# Shaping a minibinder for GTP 3',8-cyclase

The target, the radical SAM core domain of Staphylococcus aureus GTP 3',8-cyclase: KLGRPIRDLRLSVTDRCNFRCDYCMPKEVFGDDFVFLPKNELLTFDEMARIAKVYAELGVKKIRITGGEPLMRRDLDVLIAKLNQIDGIEDIGLTTNGLLLKKHGQKLYDAGLRRINVSLDAIDDTLFQSINNRNIKATTILEQIDYATSIGLNVKVNVVIQKGINDDQIIPMLEYFKDKHIEIRFIEFMDVGNDNGWDFSKVVTKDEMLTMIEQHFEID

The starting binder, 82 residues long: GRYRIIVEARTLEEAIRIAAEVMQENDVEPGLVTIPTPRNPKAVFFLFEEKRDEDGRPYYAVEARFSSDRPLPPEIVIRARQ

The site combines a helix face and a strand edge. The binder's first helix lies against hydrophobic target residues Ile51, Val54 and Tyr55, flanked by charged Arg50 and Glu57. Its second strand pairs with the target backbone at Arg10 and Ser12.

All structures and outcomes here are computed predictions, and none is a laboratory measurement. Each variant is made from the best sequence so far, called the working design, and compared with it.

## The strand edge and its approach loop

Q: What does Gly31Arg+Leu32Gln+Thr34Tyr do along the binder's pairing strand?

A: It ties with the working design in silico. The binder shifts, and position 31 trades its backbone bond to target Arg10 for bonds to Arg7 and Asp8, bringing a positive charge near target Arg4 and Arg7. Binder Gln32 only grazes target Arg10, while position 34 leaves target Ser12 to lean on that arginine. Gains and losses may cancel.

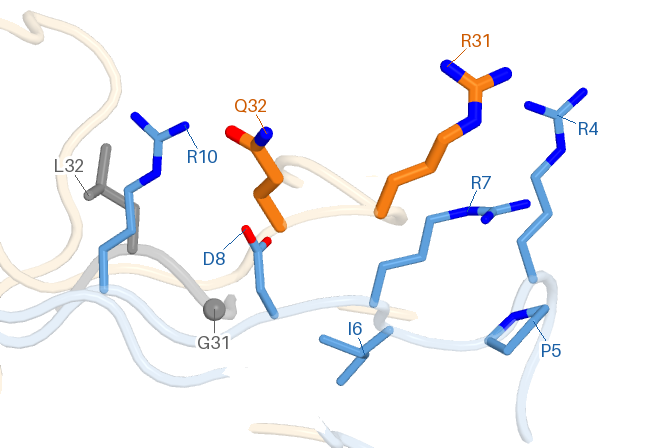
Gly31Arg and Leu32Gln near target Arg4, Arg7, Asp8 and Arg10, with the old binder overlaid on the new pose, old side chains gray, new ones orange and target residues blue. Each close-up shows one of several predicted models, with close polar atoms joined by dashes; the text follows the consensus of the predictions, so the two can differ.

Q: How does Val33Trp fare in the middle of that strand?

A: The predicted standing is unchanged. Valine nestles among target Leu9, Leu11, Ile51 and Tyr55. The much larger tryptophan, in a shifted pose, instead meets target Arg10, Ser12, Phe200, Ser201 and Val204. This new surface may offset the lost strand pairing.

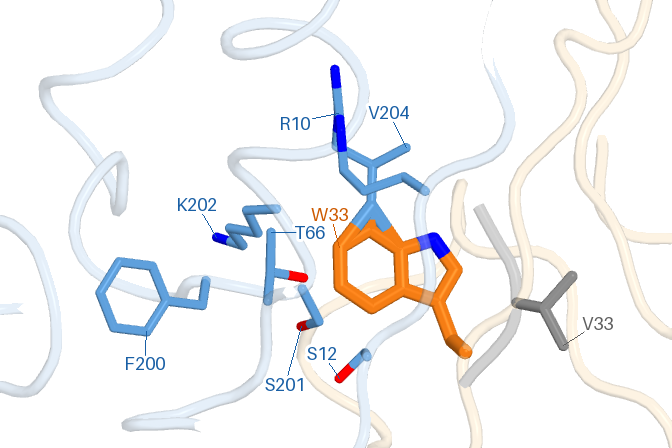
Val33Trp with target Arg10, Ser12, Phe200 and Val204.

Q: What about Pro30Ile, in the preceding loop?

A: This variant also draws level. Proline touches target Ile6 and Tyr55 and bonds to the tyrosine through its backbone. The pose moves, and isoleucine retains only the Tyr55 packing, while binder Asp27 settles against target Arg4. The starting sequence remains the working design.

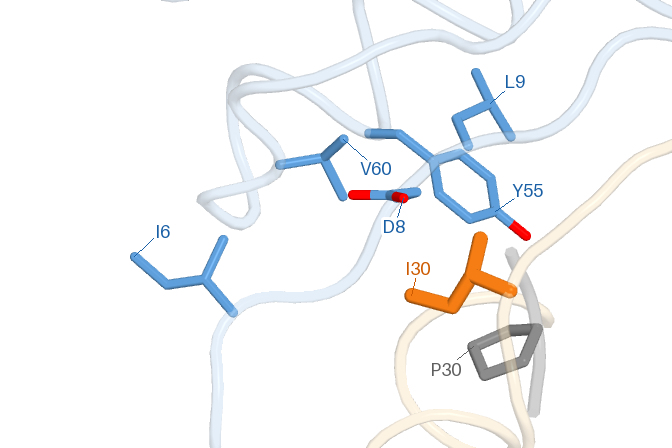
Pro30Ile beside target Ile6 and Tyr55.

## The helix face and its borders

Q: What follows from Arg17Val+Glu21Leu+Gln24Trp on the binder's first helix?

A: The combination underperforms in silico. Valine gives up a salt bridge with target Glu57 to touch Leu58, leucine meets target Leu2, and tryptophan replaces hydrogen bonds to the target's N-terminal loop with packing. The binder shifts and also loses its salt bridge to target Arg50. Losing both charge pairs may outweigh the added hydrophobic contact, though no single edit can be blamed.

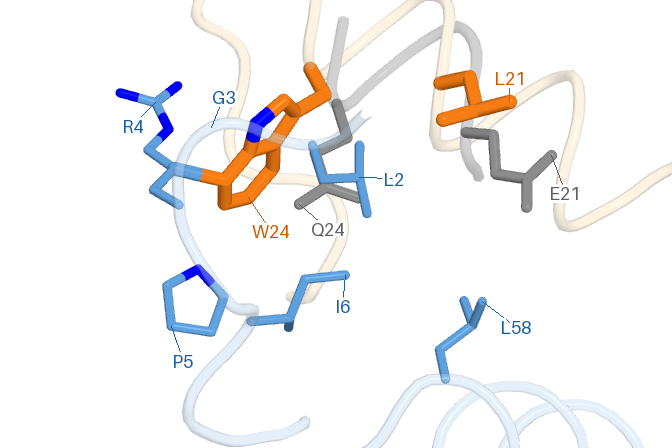
Gln24Trp and Glu21Leu near target Leu2, Arg4, Pro5 and Ile6.

Q: How does Phe48Asn do on the binder's third strand?

A: It underperforms the working design. Phenylalanine covers target Glu47 and Ile51, whereas asparagine hydrogen-bonds to Glu47 and no longer reaches Ile51. In the altered pose, binder Val33 loses target Ile51 too. A polar bond seems a poor exchange for covering this hydrophobic residue.

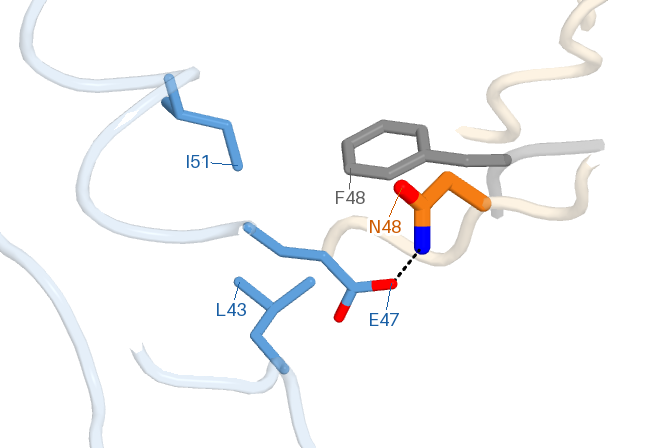
Phe48Asn with target Leu43, Glu47 and Ile51.

Q: Does Glu25Tyr, near the end of the binder's helix, change anything?

A: The prediction comes out about even. Either side chain only brushes the target's N-terminal end, which may explain the indifference. Elsewhere, backbone bonds to target Arg10 give way to bonds with target Arg4 and Tyr55.

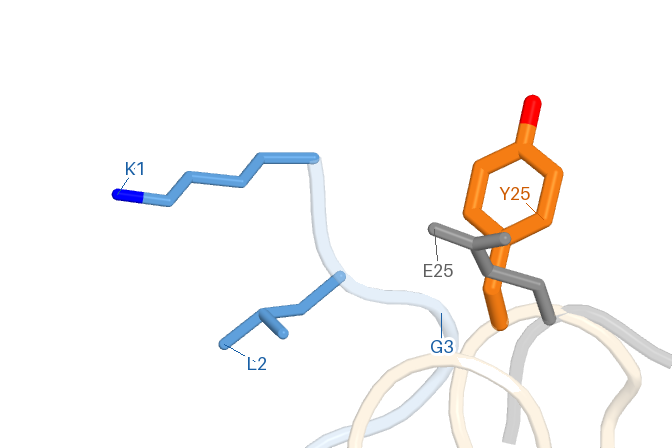
Glu25Tyr near target Lys1, Leu2 and Gly3.

## Opposite target Ser12

Q: What is the effect of Thr34Met?

A: It slightly outperforms the working design in silico and is carried forward. Threonine both touches and hydrogen-bonds to target Ser12, while methionine only rests against it. Binder Ile16 also picks up target Tyr55, but the contacts offer no clear cause for the small gain.

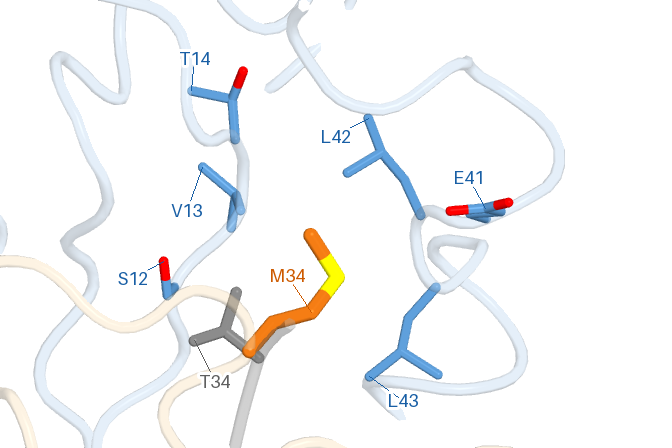
Thr34Met beside target Ser12, Thr14 and Leu42.

Q: And Met34Ser at the same spot?

A: The two are about level, so methionine stays. Serine replaces packing against target Ser12 with a hydrogen bond, suggesting that this position accepts either kind of interaction.

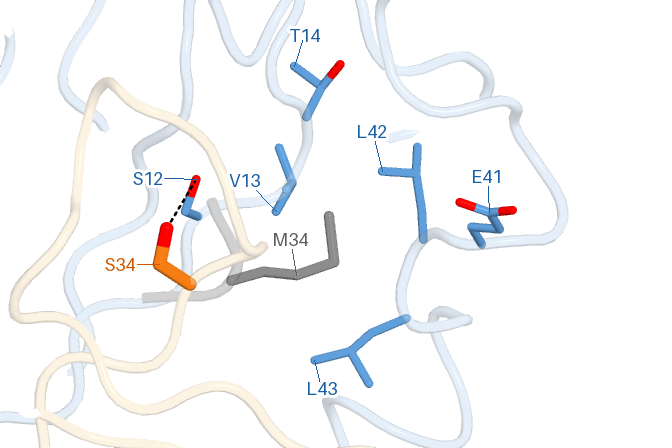
Met34Ser beside target Ser12, Thr14 and Leu42.

## Around target Ile6 and Tyr55

Q: How does Gln24Leu+Glu29Asp+Phe46Tyr compare?

A: This variant outperforms in silico and becomes the working design. Binder Leu24 exchanges glutamine's hydrogen bonds to the target's N-terminal loop for hydrophobic contact with Ile6. Binder position 29 stays on the fringe. Binder Tyr46 keeps the ring's contact with target Ile51 and adds a hydrogen bond to target Tyr55, which binder Val33 now touches as well.

Tyrosine plausibly suits this spot because it supplies a polar partner without giving up hydrophobic cover. The three edits arrive together, however, so their shares of the gain are unknown.

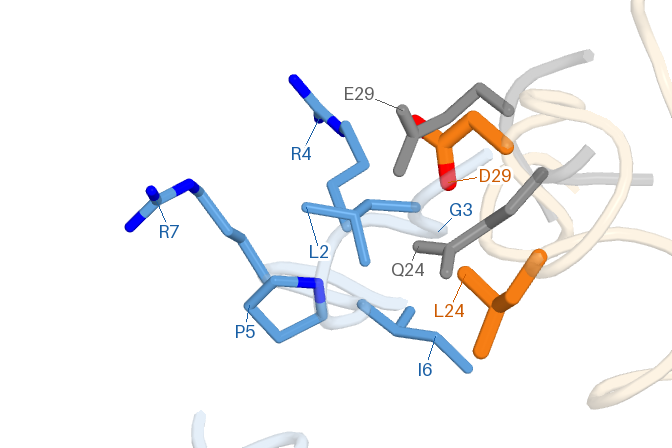
Gln24Leu and Glu29Asp along the target loop from Leu2 to Arg7.

## Along the pairing strand and beyond

Q: What happens with Ile35Pro, just past the binder's second strand?

A: Proline outperforms isoleucine in silico and joins the working design. Before the edit, binder Ile35 lies against target Thr14 and Asp15. Proline instead contacts target Ser12, Leu37 and Leu42. Its ring restricts the backbone and may hold the loop against the two leucines, which suit a nonpolar side chain.

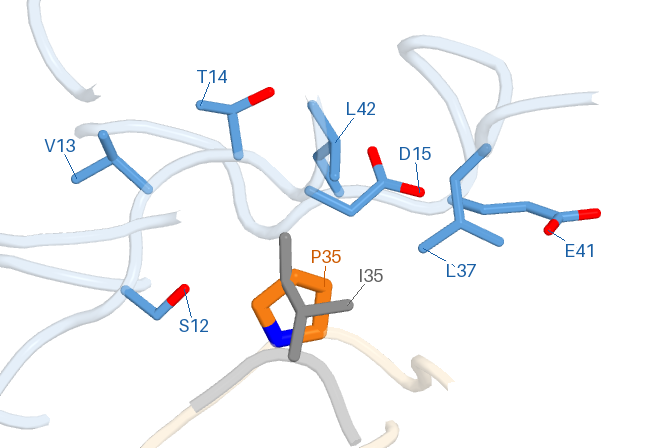
Ile35Pro among target Ser12, Thr14, Asp15, Leu37 and Leu42.

Q: Where does Leu32Met land?

A: It underperforms in the prediction. Both side chains lie against target Arg10, and the variant even adds contacts elsewhere, so the contacts do not explain the drop. Methionine's greater flexibility is one possible cost.

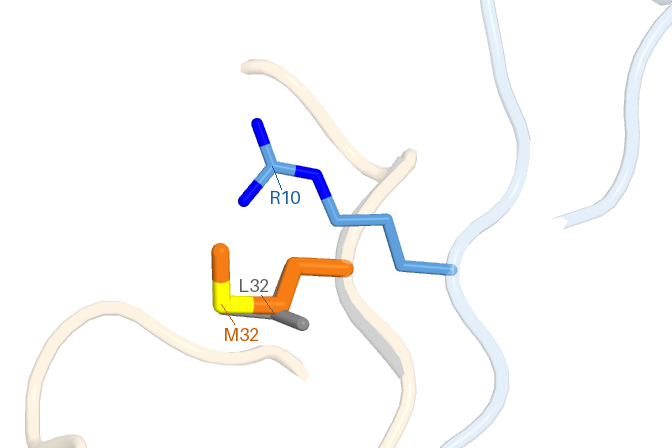
Leu32Met against target Arg10.

Q: What does the reversal Met34Thr do in this newer background?

A: It makes no appreciable difference, and methionine is retained. Both residues touch target Ser12, and new polar contacts elsewhere bring no net advantage. Any preference for methionine appears small and dependent on context.

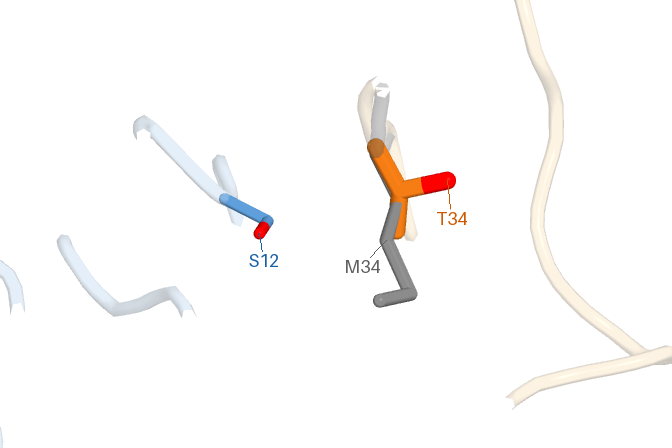
Met34Thr next to target Ser12.

## The charged rim and the binder's first strand

Q: How does the design respond to Glu13Trp?

A: The variant underperforms in silico. Glutamate forms a salt bridge with target Arg50 and touches Val54. Tryptophan keeps target Val54 and reaches Glu57 and Leu58, but cannot supply the negative charge. The salt bridge seems to be worth more than the extra packing.

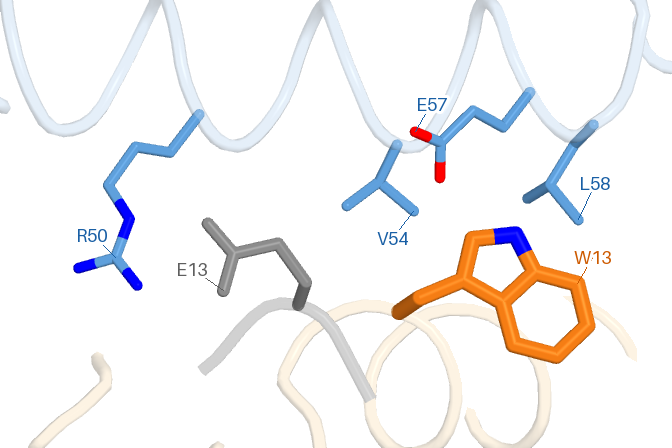
Glu13Trp with target Arg50, Val54, Glu57 and Leu58.

Q: What comes of Ile5Val, in the binder's first strand?

A: It matches the working design and is not adopted. Neither residue has a consistent contact with the target, which probably explains why trimming the side chain matters little.

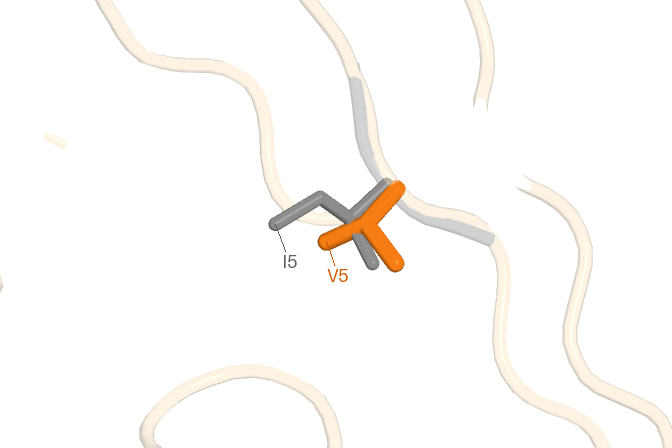
Ile5Val, with no target residue near enough to be drawn.

## What this target wants

The best design overall carries Gln24Leu+Glu29Asp+Thr34Met+Ile35Pro+Phe46Tyr. It outperforms the start by a wide margin in silico, and its interface is predicted with moderate confidence.

Its sequence: GRYRIIVEARTLEEAIRIAAEVMLENDVDPGLVMPPTPRNPKAVFYLFEEKRDEDGRPYYAVEARFSSDRPLPPEIVIRARQ

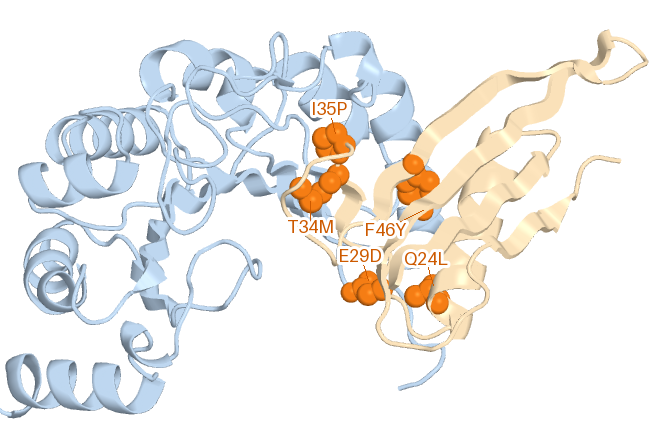
The final complex, with the target pale blue, the binder pale orange and side chains that differ from the start shown as orange spheres.

The predictions favor a hydrophobic center bordered by charge pairs. Binder Ile16, Tyr46 and Phe48 cover target Ile51, with Tyr46 also bonding to target Tyr55. At the rim, an acidic binder residue 13 meets target Arg50, and a basic residue 17 meets target Glu57. Binder Leu24 against target Ile6 is favored in combination with Asp29 and Tyr46.

Along the strand edge, the favored design pairs binder Gly31 and Val33 with the target backbone, lays leucine 32 over target Arg10, and sets proline 35 against target Leu37 and Leu42. Binder position 34 is permissive, and positions 5, 25, 30 and 33 each tolerate the replacement tried. The predictions argue against methionine at binder position 32, a small polar residue at 48, and trading the rim's salt bridges for more hydrophobic contact.